The starting design is a 67-residue minibinder with two helices and a looped tail, set against a peptidase M15A C-terminal domain-containing protein.

Target: MKKISTFVSYKEATASATAARLGIDNTPGTETLKRMAYVADRVHTPLREHFNIPIPVTSFYRSSKLNSAIGGARSSQHVKGEAMDLDLGSGVNGVQNRDLFEYIRKYLAFDQLIWEFGTGEDPDWVHVSLVKEGNRREILKATKVNGKTTYVPYN

Starting binder: MTEAEFAALVERLEPLFRRYDAAVAAGASSFDALFSDPADARQFERDLSLFDRGRFLFRNRRFYRRR

Modelled complex:
Amino acid sequence: MKKISTFVSYKEATASATAARLGIDNTPGTETLKRMAYVADRVHTPLREHFNIPIPVTSFYRSSKLNSAIGGARSSQHVKGEAMDLDLGSGVNGVQNRDLFEYIRKYLAFDQLIWEFGTGEDPDWVHVSLVKEGNRREILKATKVNGKTTYVPYN
Amino acid sequence: MTEAEFAALVERLEPLFRRYDAAVAAGASSFDALFSDPADARQFERDLSLFDRGRFLFRNRRFYRRR
């Protein structure tokens, strides 16, 4: 109940300052929680065990209303509990967001893996999704072009 | 995002949060009603997304401080 997986609490997986400030309910249903546990166990846990650092989950579950409020895509996998955003900030013990991205790309199963923005050698954060069947292994980079978010293949 | 950038973001959001509170108190059920210009609504959505990211990052300062 208090944990989604070994290293991810329910509170971390459902927290949103926007939801709290605007009074938006961000409570996942039971089936969504099962999908969140599946993702966390198979992506967050291996990352945490490999790098031996805390890995913040800055966004995980988003209710449809929360997703809309922050300009998320209508089809966002966050709404289904299938995606999480990982962000080490300026880095943790020499580990950067790019290191998380590359480890997932090389060693883990995923549906979508996104290099989110960034002005240097690191993305601003890593978006990763995973489903039980039909994972696409789609690798994308998000950029801003004239104020618009654009996704391109990123190999 | 720097801590200074996050502070500036919070300052920009304060009046919009007050407008939202007033609109809800008056019976509004959607924040889309806050704006006549769609560009301003898109900027608000972006700012809320950054608010979530920045708030979390600076809550765990040990891992987010600049070197």
């Amino acid at each position: 109940m208090k944990k989604i997986s070994t290293f991810v609490s329910y509170k971390e997986a459902t927290a949103s300052a926007t939801a709290a400030r605007l009074g938006i309910d961000n409570t996942p249903g039971t089936e969504t929680l099962k999908r969140m546990a599946y993702v966390a166990d198979r992506v967050h846990t291996p990352l945490r065990e490999h790098f031996n650092i805390p890995i913040p989950v800055t966004s995980f579950y988003r209710s449809s209303k929360l997703n809309s409020a922050i300009g998320g895509a209508r089809s966002s996998q966050h709404v289904k509990g299938e995606a999480m955003d990982l962000d080490l900030g300026s880095g943790v013990n020499g580990v950067q967001n790019r290191d998380l991205f590359e480890y997932i790309r090389k060693y883990l199963a995923f549906d979508q893996l996104i290099w989110e923005f960034g002005t240097g050698e690191d993305p601003d954060w890593v978006h990763v999704s995973l489903v039980k069947e039909g994972n696409r292994r789609e690798i994308l980079k998000a950029t801003k072009v004239n104020g618009k978010t654009t996704y391109v293949p990123y190999n | 995002m720097t801590e200074a950038e996050f502070a500036a973001l919070v300052e920009r959001l304060e009046p919009l949060f007050r407008r939202y509170d007033a609109a809800v108190a008056a019976g509004a059920s959607s924040f889309d009603a806050l704006f006549s210009d769609p560009a301003d609504a898109r900027q608000f959505e972006r700012d809320l997304s950054l608010f979530d990211r920045g708030r979390f990052l600076f809550r765990n300062r040990r891992f987010y401080r600049r070197r």

The binder's first helix rests against target R21 and L22. Its second helix reaches target S16 to T18, A69 to G71, T58 and W125, while its tail lies by target P54 and P56. Every structure and binding verdict here comes from computation rather than experiment.

## Mutant 1: E45→R

Q: Binder E45, in the second helix, lies against target A69, I70 and G71. What does E45→R do to predicted binding?

A: It strengthens it, and this mutant becomes the current lead. Arginine keeps those contacts and adds a hydrogen bond to the backbone of target S68. The likely advantage is that it can donate to a carbonyl, which a charged glutamate cannot.

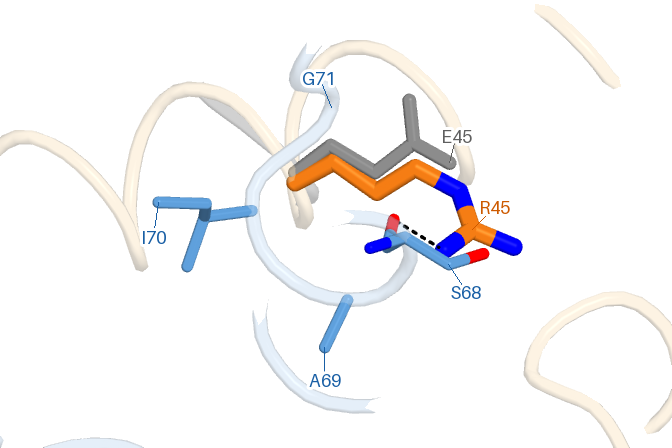
E45→R beside target S68 to G71, with the old side chain gray, the new one orange and target residues blue. Here and below, any dashes link polar atoms that lie close in one sampled model; the text goes by what most predictions agree on, which may be fewer bonds.

## Mutant 2: F56→W

Q: Binder F56, in the second helix, touches target E12, P56, V57 and T58. How does F56→W compare with the current lead in predicted affinity?

A: It matches closely, so F56 stays. Tryptophan covers much the same patch, minus target V57, and the larger ring seems to add little.

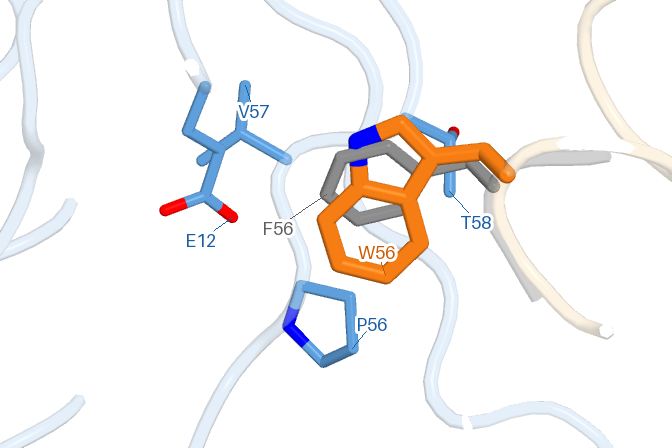
F56→W with target E12, P56, V57 and T58.

## Mutant 3: S49→D/L57→R

Q: In the second helix, binder S49 grazes target I70, and binder L57 meets target T58, D87 and G89. Does S49→D/L57→R lose predicted affinity?

A: No, it gains, and both swaps carry forward. The binder repositions, with D49 settling against target I70 and R57 retaining only target G89. These contacts do not explain the gain or single out either swap.

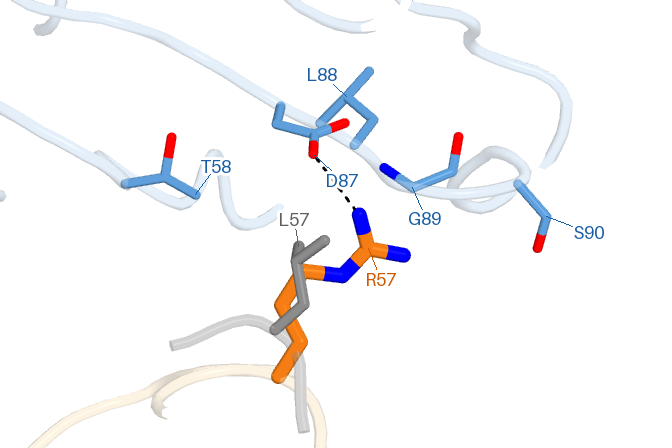
L57→R near target T58, D87 and G89.

## Mutant 4: F17→L/D49→E

Q: Binder F17, in the first helix, covers target R21 and L22, while binder D49 touches target I70. What is F17→L/D49→E expected to do to binding?

A: Weaken it. Binder E49 still reaches target I70, but L17 loses target L22, and binder D52 drops a hydrogen bond to target T18. Leucine may be too small to span the patch, though either swap could be responsible.

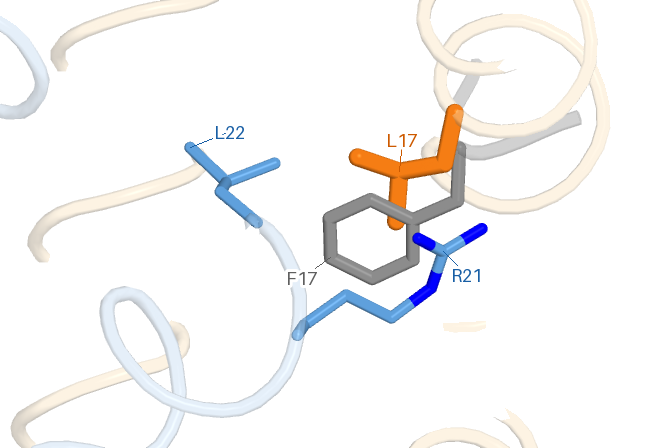
F17→L beside target R21 and L22.

## Mutant 5: A7→E/F31→L/F51→Y/R55→A

Q: Binder A7, in the first helix, has no stable target contact, and loop residue F31 touches target A69. In the second helix, F51 meets target A17 and T18, and R55 brushes target A17. How does A7→E/F31→L/F51→Y/R55→A compare in modelled affinity?

A: It outperforms the current lead and replaces it, with all four swaps kept. The new residues have the same partners, but the binder resettles and its F56 picks up target E12, P56 and V57. That closer fit may outweigh a lost hydrogen bond between binder D52 and target T18. No individual swap can take the credit.

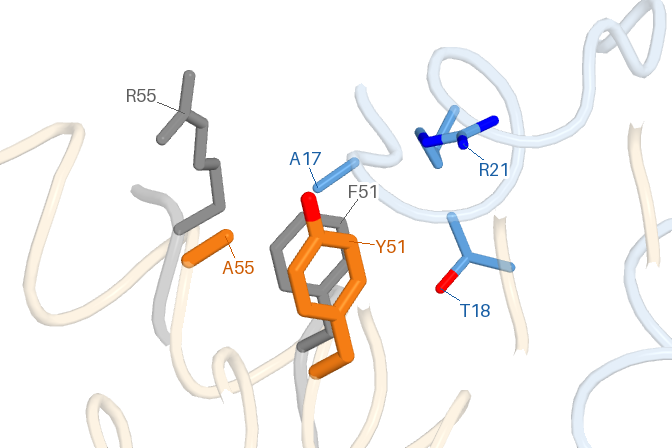
F51→Y and R55→A near target A17, T18 and R21.

## Mutant 6: L31→I/Y64→H

Q: Binder L31 touches target A69. In the tail, Y64 lies against target P56 and L88 and hydrogen-bonds to the backbone of target D87. Does L31→I/Y64→H lose predicted affinity?

A: No, it is preserved, and the current lead stands. Binder I31 keeps target A69, while H64 holds only target P56, suggesting that tyrosine's other contacts are dispensable here.

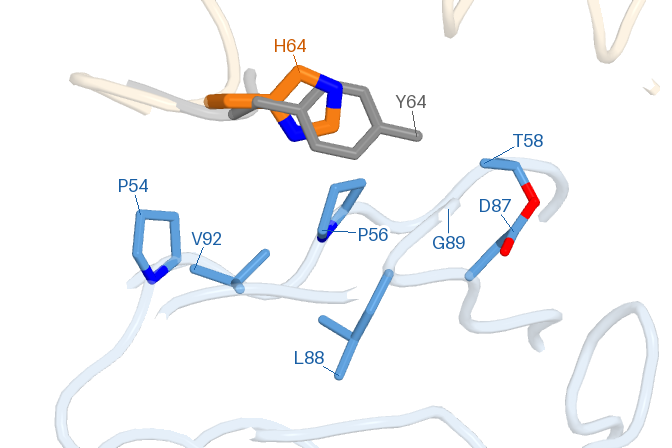
Y64→H near target P56, D87 and L88.

## Mutant 7: R53→Q/R66→Q

Q: Binder R53, in the second helix, forms a salt bridge with target D85 and leans on target W125, close to the like-charged target R62. Tail residue R66 pairs with target E12 and hydrogen-bonds to the backbone of target F7, near target R48. What does R53→Q/R66→Q do to computed binding?

A: It weakens it. Binder Q53 keeps only target W125, and Q66 finds no lasting partner. Losing the salt bridges probably costs more than easing the charge repulsion saves.

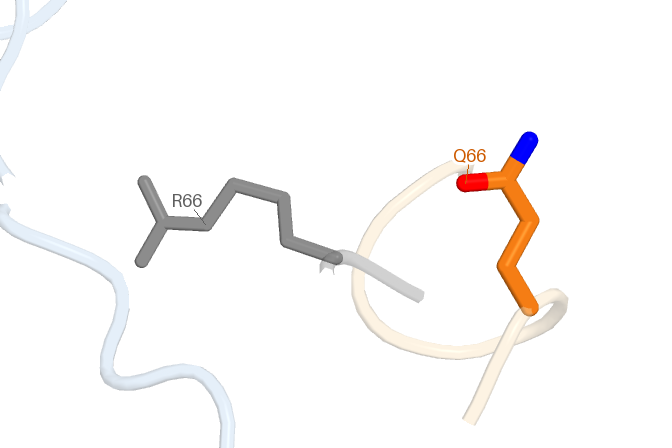
R66→Q, with the old binder superimposed on the new pose and no target residue near enough to draw.

## Mutant 8: R67→D

Q: The binder's last residue, R67, only skims target R48. How does R67→D compare with the current lead in predicted affinity?

A: It comes out about level and is not kept. Aspartate forms a salt bridge with target R48, but binder R66 loses its hydrogen bond to target F7. The changes may cancel, or a charge pair at an exposed chain end may be worth little.

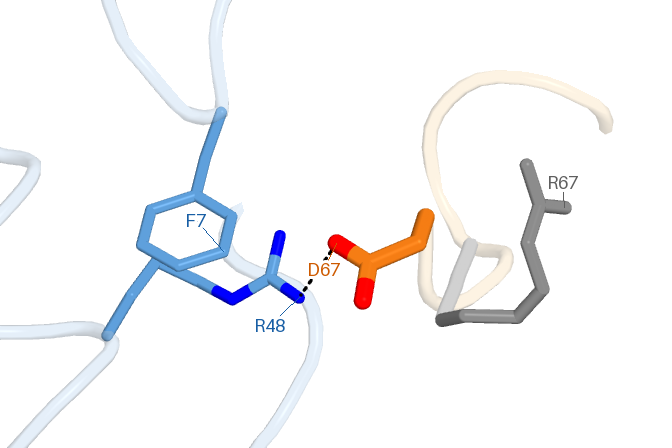
R67→D with target F7 and R48.

## Mutant 9: F63→Y

Q: Binder F63, in the tail, rests against target E12. Is F63→Y expected to lose affinity?

A: No, it holds steady, and F63 stays. Tyrosine keeps the contact, and its hydroxyl offers no evident benefit. Binder R66 again loses its bond to target F7, hinting that this bond is minor.

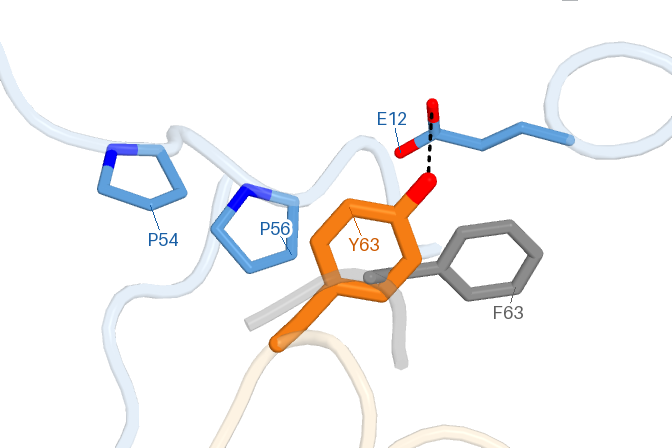
F63→Y near target E12, P54 and P56.

## Mutant 10: F17→H/R18→I/D52→P/R53→F

Q: Binder F17 covers target R21 and L22, and R18 grazes target R21. In the second helix, D52 hydrogen-bonds to target S16 and the backbone of target A17 and T18, while R53 pairs with target D85. What does F17→H/R18→I/D52→P/R53→F do to predicted binding?

A: It weakens it drastically, and the binder cannot be placed reliably. Proline cannot replace aspartate's hydrogen bonds and may distort the helix, but the other swaps could share the blame.

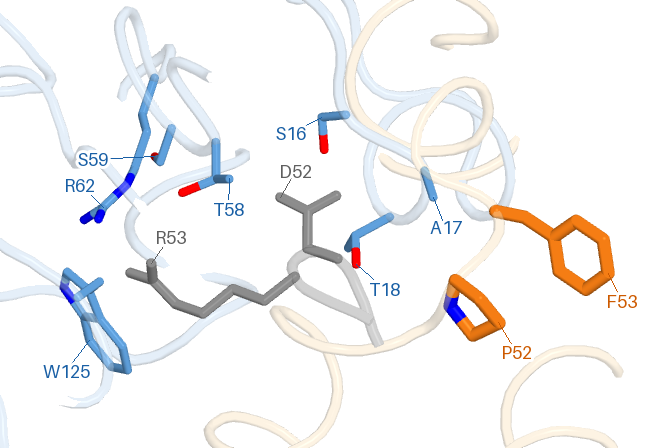
D52→P and R53→F, overlaid on the earlier design's pose, near target S16 to T18 and W125.

## Mutant 11: R53→A/F63→W

Q: Binder R53 engages target D85 and W125, and binder F63 touches target E12. How does R53→A/F63→W compare in modelled affinity?

A: It falls far short of the current lead. Binder A53 reaches only target T58, and W63 has no stable partner. The binder moves, losing hydrogen bonds to target L22 and S68, so the damage appears to spread beyond the swapped sites.

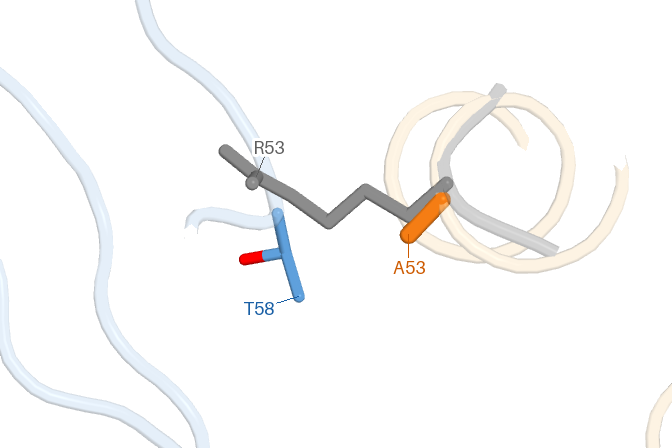
R53→A beside target T58, with the old binder superimposed on the new pose.

## Mutant 12: R45→Y/D49→H/R53→K/Y64→H

Q: Binder R45 hydrogen-bonds to target S68, D49 touches target I70, R53 pairs with target D85, and Y64 meets target P56, D87 and L88. Does R45→Y/D49→H/R53→K/Y64→H lose predicted affinity?

A: Yes, heavily. As the binder moves, Y45 stays against target A69 to G71 without bonding to S68, H49 turns to target W125, and H64 disengages. Binder K53 makes no salt bridge, so positive charge alone may not suffice, though lysine is not tested by itself.

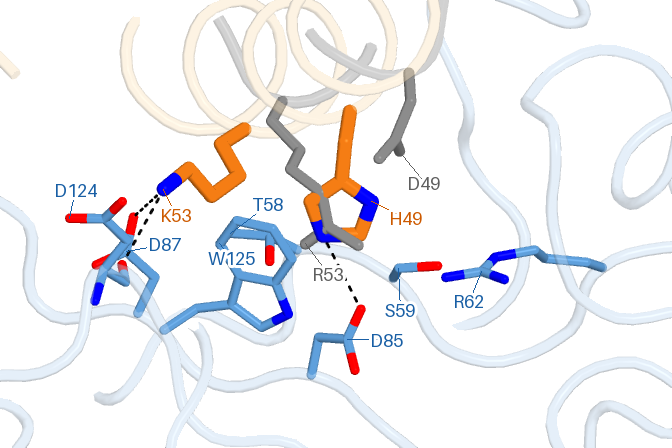
R53→K and D49→H near target T58, D85 and W125.

## Mutant 13: F17→Y

Q: Binder F17 lies across target R21 and L22. What does F17→Y do to predicted binding?

A: It weakens it. Tyrosine keeps both partners, yet distant binder contacts with target G89 and D87 disappear. The hydroxyl may subtly disturb the fit, but the local contacts give no clear reason.

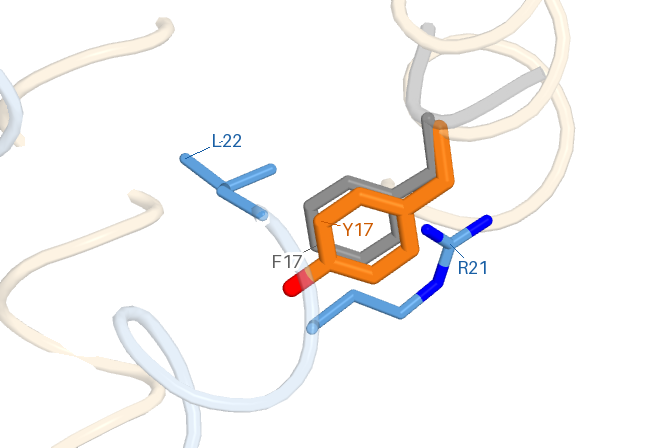
F17→Y beside target R21 and L22.

## Mutant 14: F17→E/D52→H/F56→S/R66→Y

Q: Binder F17 covers target R21 and L22, D52 grips target S16 to T18, F56 sits over target P56 to T58, and R66 pairs with target E12. How does F17→E/D52→H/F56→S/R66→Y compare in computed affinity?

A: It falls far below the current lead, with no trustworthy bound arrangement. Removing aromatic packing and polar anchors together is probably too much, and the effects cannot be separated.

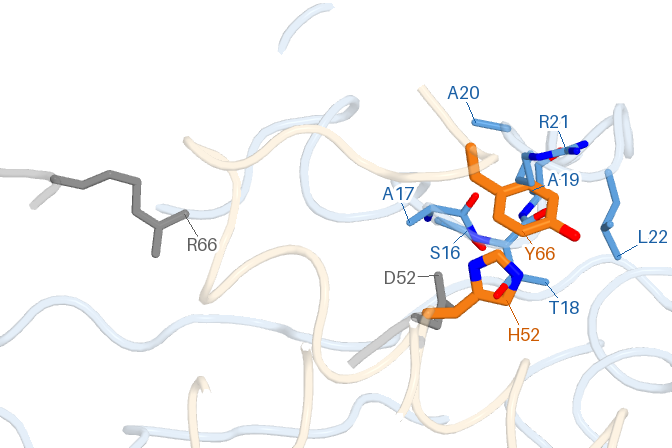
R66→Y and D52→H, overlaid on the earlier design's pose, with target S16 to L22 drawn.

## Mutant 15: R53→P/R62→Y

Q: Binder R53 engages target D85 and W125, while the binder's tail residue R62 sits near the like-charged target K11. Is R53→P/R62→Y predicted to lose affinity?

A: Yes, severely, and its placement is uncertain. Any relief of repulsion near target K11 is probably swamped by a proline that removes a salt bridge and may kink the helix.

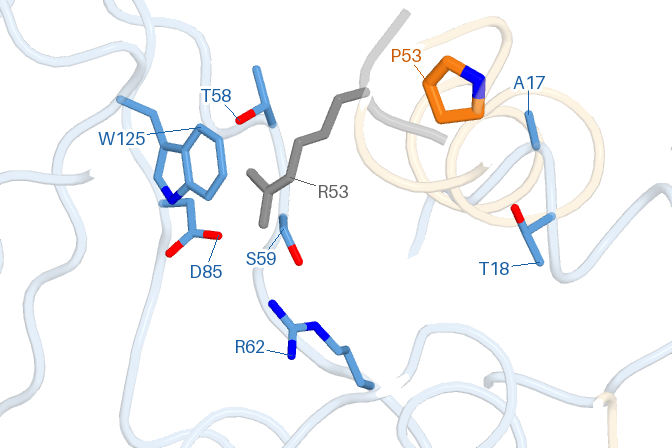
R53→P, overlaid on the earlier design's pose, near target R62, D85 and W125.

## Mutant 16: F17→Y/D21→Y/Y51→V/R53→Q

Q: Binder F17 and D21 both meet target R21, the latter through a salt bridge. Binder Y51 covers target A17 and T18, and R53 pairs with target D85. What does F17→Y/D21→Y/Y51→V/R53→Q do to predicted binding?

A: It weakens it sharply, leaving no dependable model of the complex. F17→Y is unfavorable alone, and removing charged partners for target R21 and D85 plausibly deepens the loss.

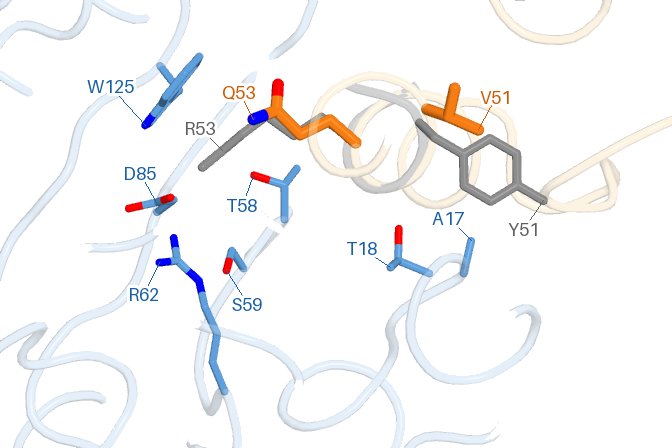
R53→Q and Y51→V, overlaid on the earlier design's pose, near target A17, T18, D85 and W125.

## Mutant 17: R66→Q

Q: Binder R66 reaches target E12 and the backbone of target F7. How does R66→Q alone compare with the current lead in predicted affinity?

A: It falls short. Glutamine makes no lasting contact, and the binder shifts, pulling its F56 off target P56 and V57. The salt bridge to target E12 likely tethers the tail, so this swap could account for much of mutant 7's decline.

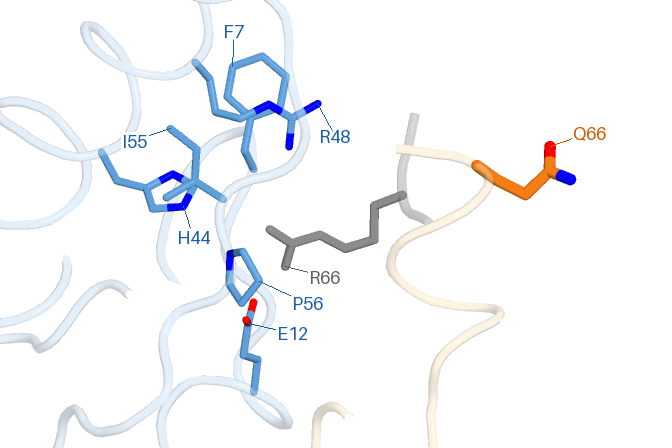
R66→Q near target F7, E12 and R48.

## Mutant 18: Y20→Q/R46→P

Q: Binder Y20, in the first helix, touches target L22 and hydrogen-bonds to its backbone. Binder R46, in the second helix, has no regular partner. Does Y20→Q/R46→P lose predicted affinity?

A: Yes, by a wide margin. Binder Q20 keeps the contact but loses the hydrogen bond. Proline makes no stable target contact either, but may disrupt the helix beside binder R45. Either swap could be at fault.

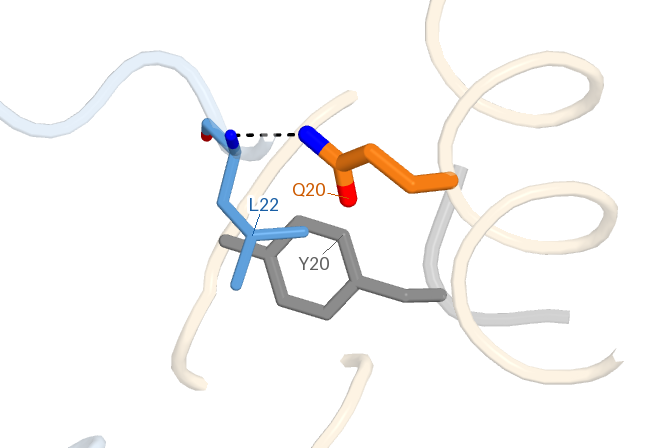
Y20→Q beside target L22.

## What this target wants

The best design is mutant 5, carrying A7→E/F31→L/E45→R/S49→D/F51→Y/R55→A/L57→R. It is predicted to bind far better than the start, with a confidently modelled interface.

Final binder: MTEAEFEALVERLEPLFRRYDAAVAAGASSLDALFSDPADARQFRRDLDLYDRGAFRFRNRRFYRRR

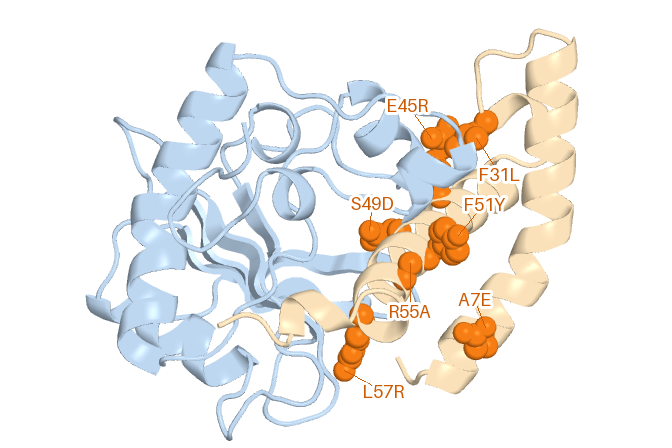
The final complex, with the target pale blue, the binder pale orange and side chains changed from the start as orange spheres.

The predictions favor phenylalanine at binder position 17, over target R21 and L22, arginine at 45 to hydrogen-bond with target S68, and arginine at 66 to pair with target E12. Single swaps support each choice. Binder position 56 accepts either phenylalanine or tryptophan against target P56 and T58.

They also favor keeping binder D52 against target S16 to T18, R53 against target D85 and W125, and Y20 and D21 against target L22 and R21, although that evidence comes only from combined swaps. Binder positions 31, 63, 64 and 67 tolerate the alternatives in the mutants that hold steady.

The predictions argue against prolines in the second helix, tyrosine at binder position 17, and neutralizing the arginines that reach the target's acidic residues.